Reading a nanobody interface, edit by edit

The target was a DUF4476 domain-containing protein from Rotaria, possibly one domain of it: MNSMAFDSLVDSVNETGFSNDRVDIIKTTISAAGIVSPSQVAQLLDLIQFSDGKLEVAKWAFDYIHYYDRALYPSVVGKALPFSDAKAELNEHIRRY

The starting binder was a nanobody of 122 residues: QVQLVESGGGLVQPGGSLRLSCAASGFTFDIPFMGWYRQAPGKQRELVARFTSSGITYYADSVKGRFTISGDNAKNTVYLQMNSLKPEDTAVYYCNALEKPSDIDGPFTKYWGQGTQVTVSS

Co-folded model of the target and the binder:
């Protein structure tokens, strides 16, 4: 996602009060942009209050990662997942691709 | 009450370096985001760099390779090392922080510092 669109998304997420609404805005905006980077996903995860919302976005957003960046996804995005079982679930999701 | 204290601004020649510091104090909860924005006269405030509690860094394209953000999570402090400074880097630099609510769902609280002037001039 270009830096201007990403900064606008971060601002929109920060203005949204509840974590479910934050997840929805993130998904809608990434889907409309068509592409996102692992670093951008990791930052967005830190704007989500609860670990289940973080994991939901992490798994869902992988479809929007450029092929050449996909190898970096577990290490970069995994830093923003607070628990080892969430990291393992992300790795299992990625393995199916 | 949360306070953000910036330091390290000043006047420098093109090609020079400065190191900005921002210390957060008085917060009750976690601070997942800290970073630097800048605003030049007549322009909108723009993101320069971001550091997250997970150790994720992000840079605006205009500063990549020249600026480095780092953090000391134990002190809730972030630093901005600015190298190879250019006249277009002249701005007021603002520290920003987001404070996450405890175990309740709700908005993150946004805090701003007062700003520190960086001037790059021959």
């Amino acid at each position: 996602m270009n830096s201007m669109a990403f900064d606008s998304l971060v601002d929109s997420v920060n203005e949204t009060g509840f974590s479910n609404d934050r997840v929805d805005i993130i998904k809608t905006t990434i889907s409309a942009a068509g592409i996102v980077s692992p670093s951008q996903v990791a930052q967005l995860l830190d704007l989500i209050q609860f670990s289940d919302g973080k994991l939901e976005v992490a798994k869902w957003a992988f479809d929007y990662i450029h092929y050449y960046d996909r190898a970096l996804y577990p290490s970069v995005v995994g830093k923003a997942l607070p628990f080892s079982d969430a990291k393992a679930e992300l790795n299992e999701h990625i393995r199916r691709y | 009450q949360v306070q953000l204290v910036e330091s390290g601004g000043g006047l420098v020649q093109p090609g020079g370096s400065l190191r900005l510091s921002c210390a957060a104090s008085g917060f009750t909860f976690d601070i997942p985001f800290m970073g630097w924005y800048r605003q030049a006269p007549g322009k909108q405030r723009e993101l320069v760099a971001r550091f997250t509690s997970s150790g994720i860094t992000y840079y605006a394209d205009s500063v990549k390779g020249r600026f480095t953000i780092s953090g000391d999570n134990a002190k809730n402090t972030v630093y901005l090392q600015m190298n190879s400074l250019k006249p277009e880097d002249t701005a007021v630099y603002y520290c920003n922080a987001l404070e996450k609510p405890s175990d309740i769902d709700g908005p993150f609280t946004k805090y701003w510092g007062q700003g520190t002037q960086v001037t790059v001039s021959s």

The site was largely helical, and residues are numbered sequentially along each chain, not by an antibody scheme. In the starting complex, the binder's CDR1 residue F33 lay against target Q43, D46 and L47, and its framework L47 touched target D7. In CDR2, R50 hydrogen-bonded to target Q43, T52 and S54 did so to D46, I56 rested on A42 and K79, and Y58 on F6 and Q43. CDR3 reached from target N14 across G17, F18, S19 and R22 to L47, Q49 and F50.

Nothing here was measured; all structures and outcomes were predicted. Every edit was made in the binder, and each variant was built on and compared with the best design so far, called the reference.

When R50G and L98K were introduced, the predicted complex was much weaker. Binder R50 had hydrogen-bonded to target Q43, and L98 had rested on N14. Glycine removed the bonding side chain and lysine put a charge in place of a nonpolar contact. Either could have mattered, but the variant had no reliable pose to inspect.

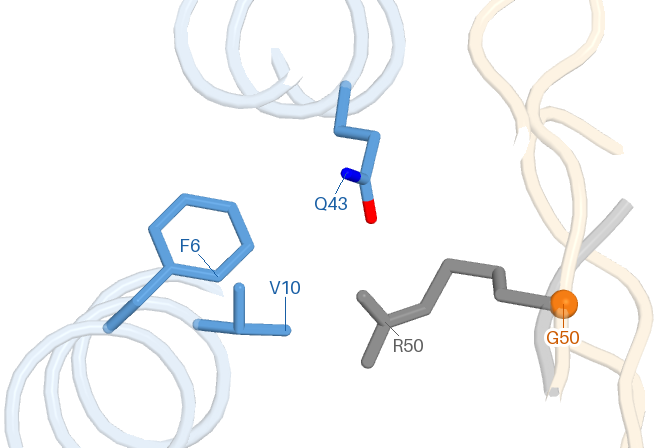
R50G near target F6, V10 and Q43, laid onto the earlier pose, with the old side chain gray, the new one orange and target residues blue. The close-ups each come from a single predicted structure, whose polar contacts are dashed; the text goes by what most predictions agree on, which may be fewer bonds.

Taken alone, the P101S variant was predicted to bind more tightly than the reference. The backbone of P101, in CDR3, had hydrogen-bonded to target Q49, whereas serine kept no lasting contact. Binder I104 gained packing on target F50, and F33 lost it on D46. These contacts hardly explain the gain, though removing proline may have let the loop settle differently. This variant became the reference.

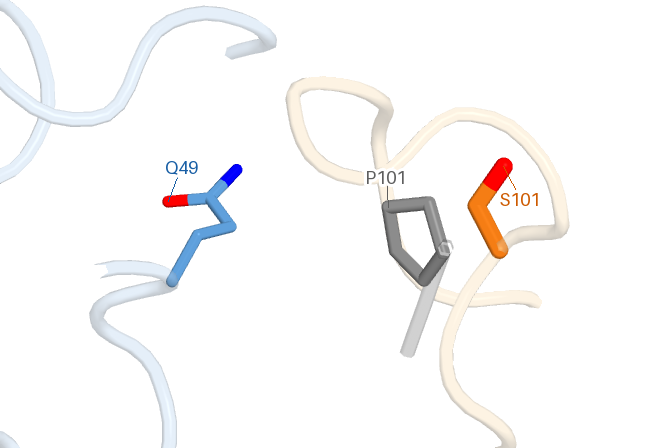
P101S beside target Q49.

The Y58T and P107G changes together seemed to hurt predicted binding badly. Binder Y58 had covered target F6, Q40 and Q43 and hydrogen-bonded to Q40, while P107 only brushed N14, E15, G17 and R22. No dependable pose emerged. Threonine lacks the ring's reach and glycine loosens a loop, so both were plausible causes.

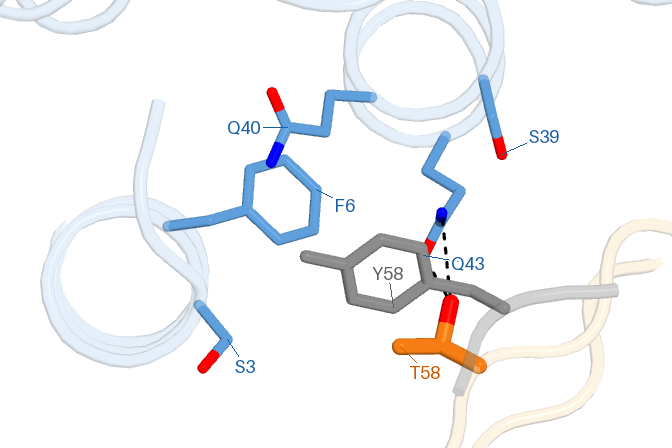
Y58T with target S3, F6, S39, Q40 and Q43.

The outcome of F33D was a large predicted loss of binding. The binder's ring had lain against target Q43 and L47, and without it the complex could not be placed with confidence. Aspartate probably cost twice, giving up nonpolar surface and bringing a negative charge close to target D46.

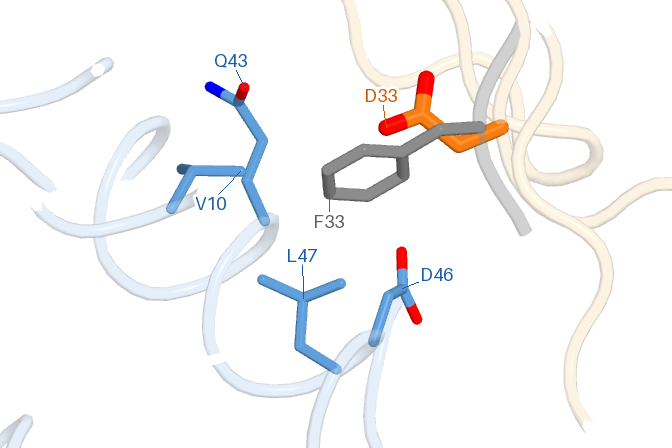
F33D, laid onto the earlier pose, near target V10, Q43, D46 and L47.

In the variant with L98W and I104P, predicted recognition of the target was better. Binder L98 had touched only target N14, but the larger tryptophan also reached the nonpolar V10. P104 gave up isoleucine's contact with target F50, while binder D105 left F18 and gained packing and a backbone hydrogen bond at Q49. F33 regained target D46. Wider packing or a stiffer CDR3 could each have helped, and both edits were carried forward.

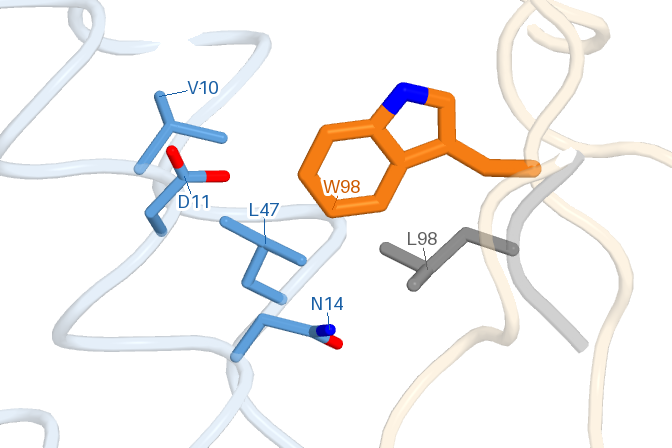
L98W with target V10, D11, N14 and L47.

When R50N and Y58G were introduced, the modelled complex was weaker. In the reference, binder R50 now formed a salt bridge with target D7 as well as its bond to Q43, and the neutral asparagine kept only the latter. G58 merely grazed Q43, giving up tyrosine's hold on F6 and Q40. New contacts elsewhere, including binder F33 on target V10, apparently did not compensate.

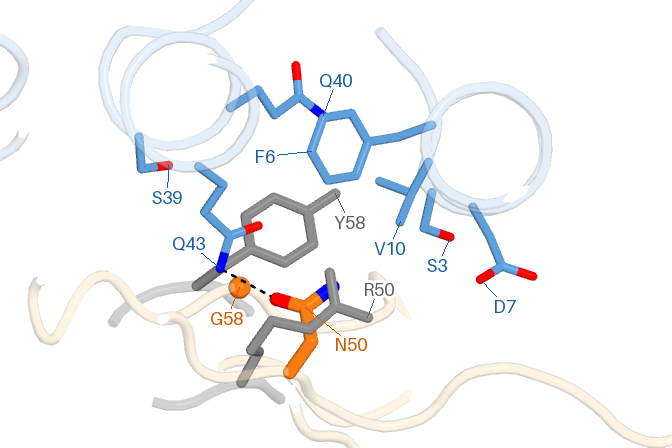
Y58G and R50N with target F6, D7, Q40 and Q43 among the surrounding residues.

The variant with R50E and G55P was expected to bind far less tightly than the reference. It had no convincing pose. Glutamate would face target D7 with a like charge where arginine had paired with it. Binder G55 had scarcely touched target K79, but proline there could have strained the CDR2 turn.

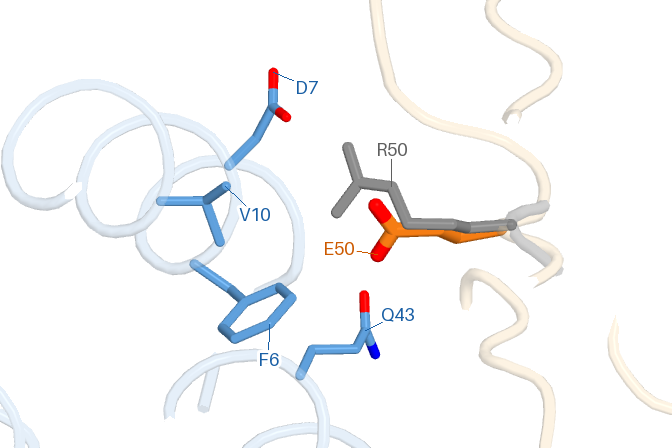
R50E, laid onto the earlier pose, near target F6, D7, V10 and Q43.

The I56W and Y58M changes seemed to do heavy damage to predicted binding. Binder I56 had fitted among target S39, A42, V76 and K79, where tryptophan may have been too bulky. Methionine could supply neither the flat ring of Y58 nor its hydrogen bond to target Q40. With the pose uncertain, these remained inferences.

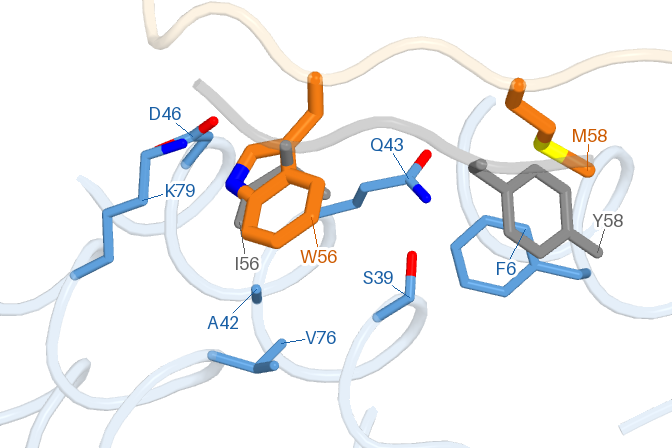
I56W and Y58M with target F6, S39, A42, Q43, V76 and K79 among the surrounding residues.

The computed outcome of F33W with I56S was a steep loss of binding. No trustworthy arrangement was found. Tryptophan kept binder position 33 aromatic but may have crowded target Q43, D46 and L47, while a small polar serine at 56 would cover A42 and V76 poorly.

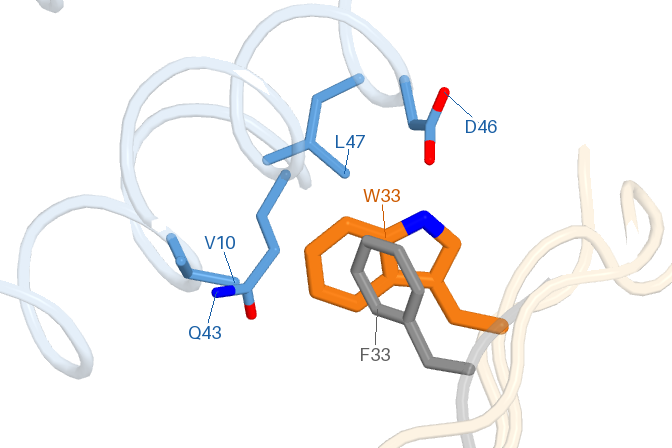
F33W with target V10, Q43, D46 and L47.

In the variant with R50G and F108M, predicted recognition was far poorer, and the pose was unresolved. Glycine again removed the arginine that engaged target D7 and Q43. Binder F108 had packed against target L47 and hydrogen-bonded through its backbone to N14. Methionine could in principle keep that bond, but offered no rigid ring.

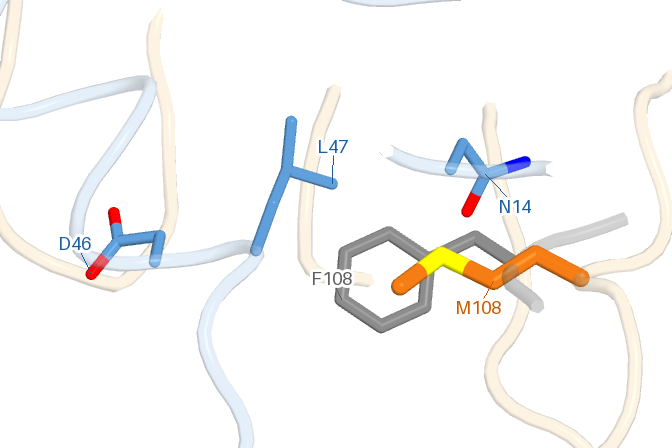
F108M, laid onto the earlier pose, near target N14, D46 and L47.

When Y58D and W98F were introduced, the predicted complex was weaker. Binder D58 touched and hydrogen-bonded to target Q43 but no longer reached F6 or Q40. F98 kept tryptophan's contacts with target V10 and N14 and added L47, while binder D105 lost its hold on Q49. The contacts cast more suspicion on position 58, although the pair could not be separated.

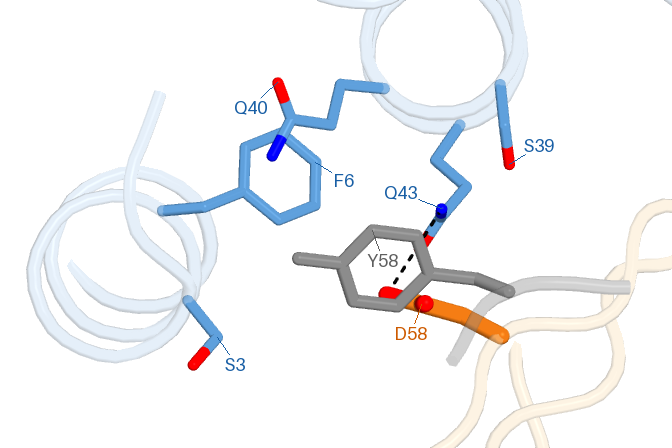
Y58D with target S3, F6, S39, Q40 and Q43.

The variant with T52L and I56V was predicted to bind more tightly than the reference. Binder T52 had by now only grazed target Q43 and D46, whereas leucine packed against A42 and Q43. Valine, though smaller than isoleucine, kept target S39, A42, V76 and K79. Binder Y58 gained S39, and S54 lost its hydrogen bond to D46. Closer nonpolar packing along the helix may have outweighed that bond. Both edits entered the reference.

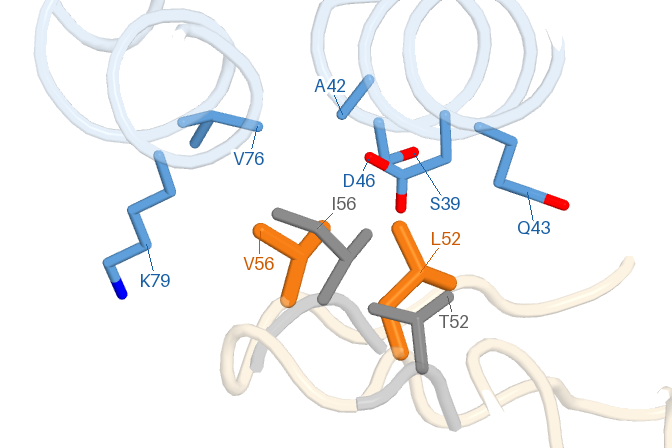
I56V and T52L with target S39, A42, Q43, D46, V76 and K79.

The L52T and W98L changes, both returns to starting residues, seemed to hurt predicted binding severely. Binder T52 and S54 regained hydrogen bonds to target D46, but position 52 lost its packing on A42 and Q43, and L98 fell short of V10. Binder V56 also lost target S39 and V76. Extra hydrogen bonds were evidently no guarantee of a better interface.

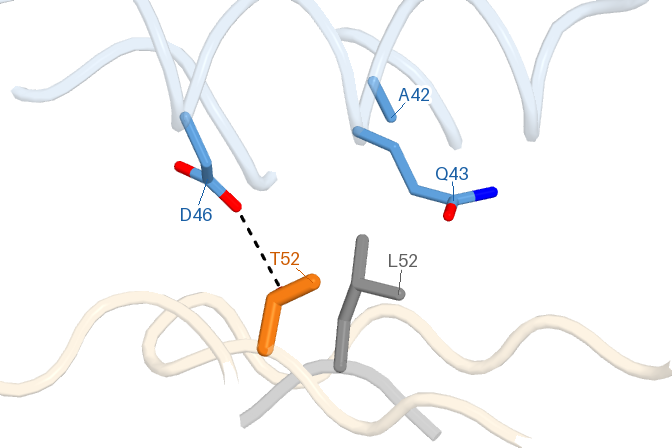
L52T with target A42, Q43 and D46.

The outcome of V56L was a large drop in predicted binding. Binder V56 had touched target S39, A42, V76 and K79, but leucine kept only K79. Its neighbours suffered too, with L52 losing target A42 and Y58 losing S39. Valine and isoleucine both branch right next to the backbone and leucine branches farther out, so shape probably mattered here beyond nonpolar character.

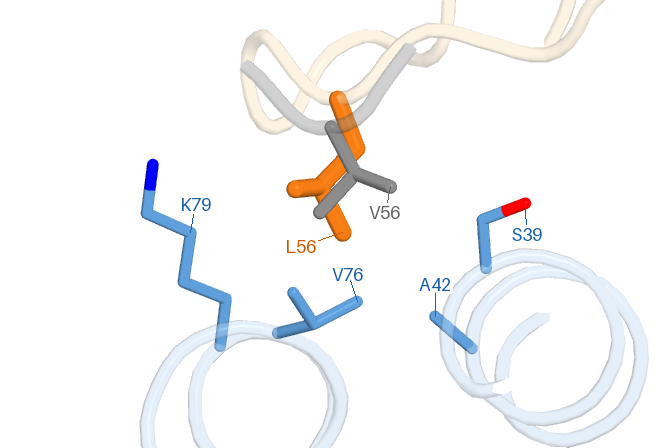
V56L with target S39, A42, V76 and K79.

In the variant with F33Y and V56S, modelled recognition was much poorer. There was no credible pose. Tyrosine added a hydroxyl to the binder ring lying on target Q43, D46 and L47, and serine stripped nonpolar bulk from the contact with A42 and V76. Because serine at 56 had also accompanied F33W, neither aromatic replacement had been judged on its own.

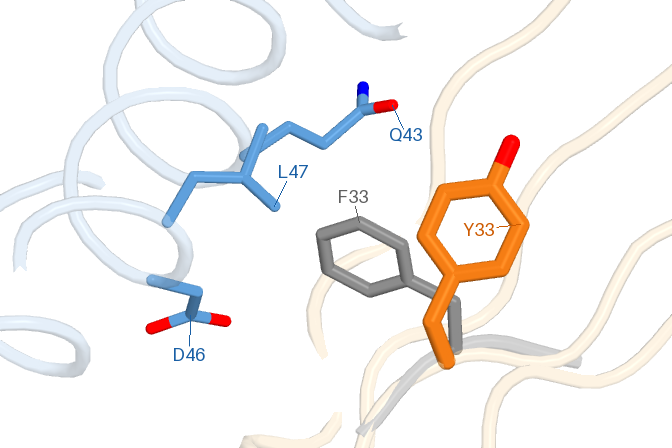
F33Y, laid onto the earlier pose, near target Q43, D46 and L47.

When W98L and P104L were introduced, the computed complex was far weaker. Binder L98 lost tryptophan's contacts with target V10 and N14 and only skimmed L47. L104 did more than the proline it replaced, packing on target F50 and bonding through its backbone to Q49. Both variants that restored L98 had now fared badly, which suggested, without isolating it, a role for the larger side chain.

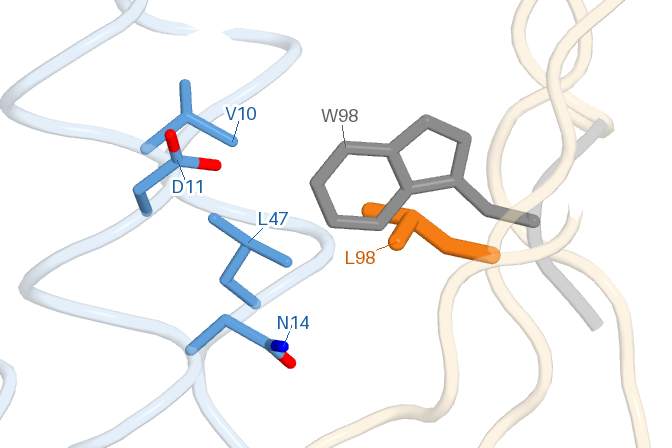
W98L with target V10, D11, N14 and L47.

The variant with D105L and F108P was expected to bind much less tightly than the reference. Both binder residues had made backbone hydrogen bonds, D105 to target Q49 and F108 to N14. Proline has no backbone NH and would also remove the ring from target L47, while leucine made position 105 nonpolar. CDR3 may have been reshaped, but the pose was too uncertain to tell.

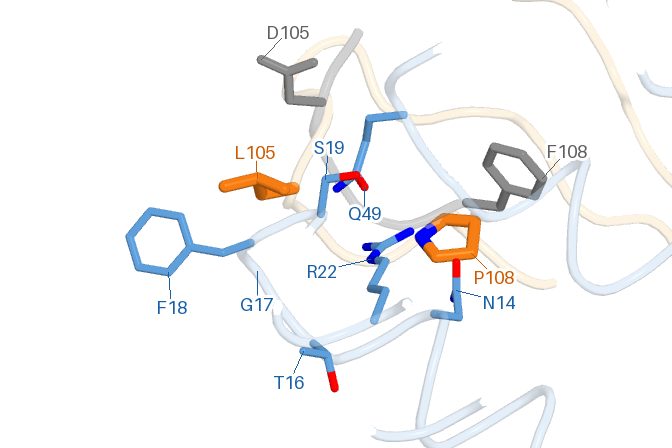
D105L and F108P, laid onto the earlier pose, near target N14, G17, F18, S19, R22 and Q49.

The T57L and Y58N changes seemed to hurt predicted binding greatly, and left no well-defined complex. Binder T57 had made only glancing contact with target S39. Y58, by contrast, had hydrogen-bonded to S3 and Q40 and packed on F6, S39, Q40 and Q43, a spread that the short asparagine was unlikely to match.

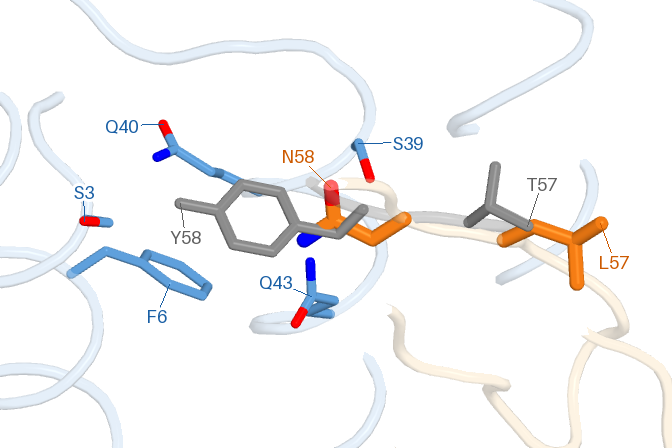
Y58N and T57L with target S3, F6, S39, Q40 and Q43.

The best design overall carried T52L, I56V, L98W, P101S and I104P. It had a confidently modelled interface and was predicted to bind far better than the start.

Its sequence was: QVQLVESGGGLVQPGGSLRLSCAASGFTFDIPFMGWYRQAPGKQRELVARFLSSGVTYYADSVKGRFTISGDNAKNTVYLQMNSLKPEDTAVYYCNAWEKSSDPDGPFTKYWGQGTQVTVSS

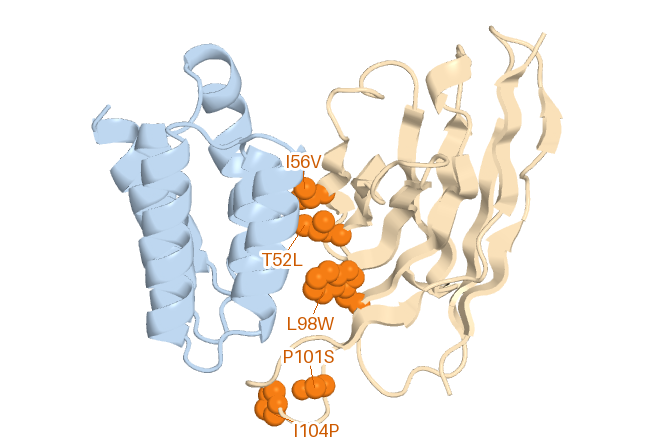
The whole final complex, with the target pale blue, the binder pale orange and side chains that differ from the start as orange spheres.

For this target, the predictions favor close packing along the helix from S39 to L47. That means phenylalanine at binder position 33 over target Q43, D46 and L47, leucine at 52 against A42 and Q43, and a compact, beta-branched residue such as valine at 56 among S39, A42, V76 and K79. Tyrosine suits binder position 58, where it can both cover target F6 and bond to S3 and Q40.

On the neighbouring helix, they favor a large aromatic residue at binder position 98 over target V10 and N14, and positive charges facing the acidic residues. In the final model, binder R50 paired with target D7 and K110 with D11, and Y37 also hydrogen-bonded to D7, though Y37 and K110 were never varied. In CDR3, the favored design had serine at 101 and proline at 104, with F108 on target L47 and backbone bonds from F108 to N14 and D105 to Q49.

The clearest things to avoid, each tested alone, are aspartate at binder position 33 and leucine at 56. Every variant that replaced R50, Y58 or F108, or put serine or tryptophan at 56, was also predicted to be worse. Those results came from paired edits, as did the preferences at 52, 98 and 104, so they are less certain guides.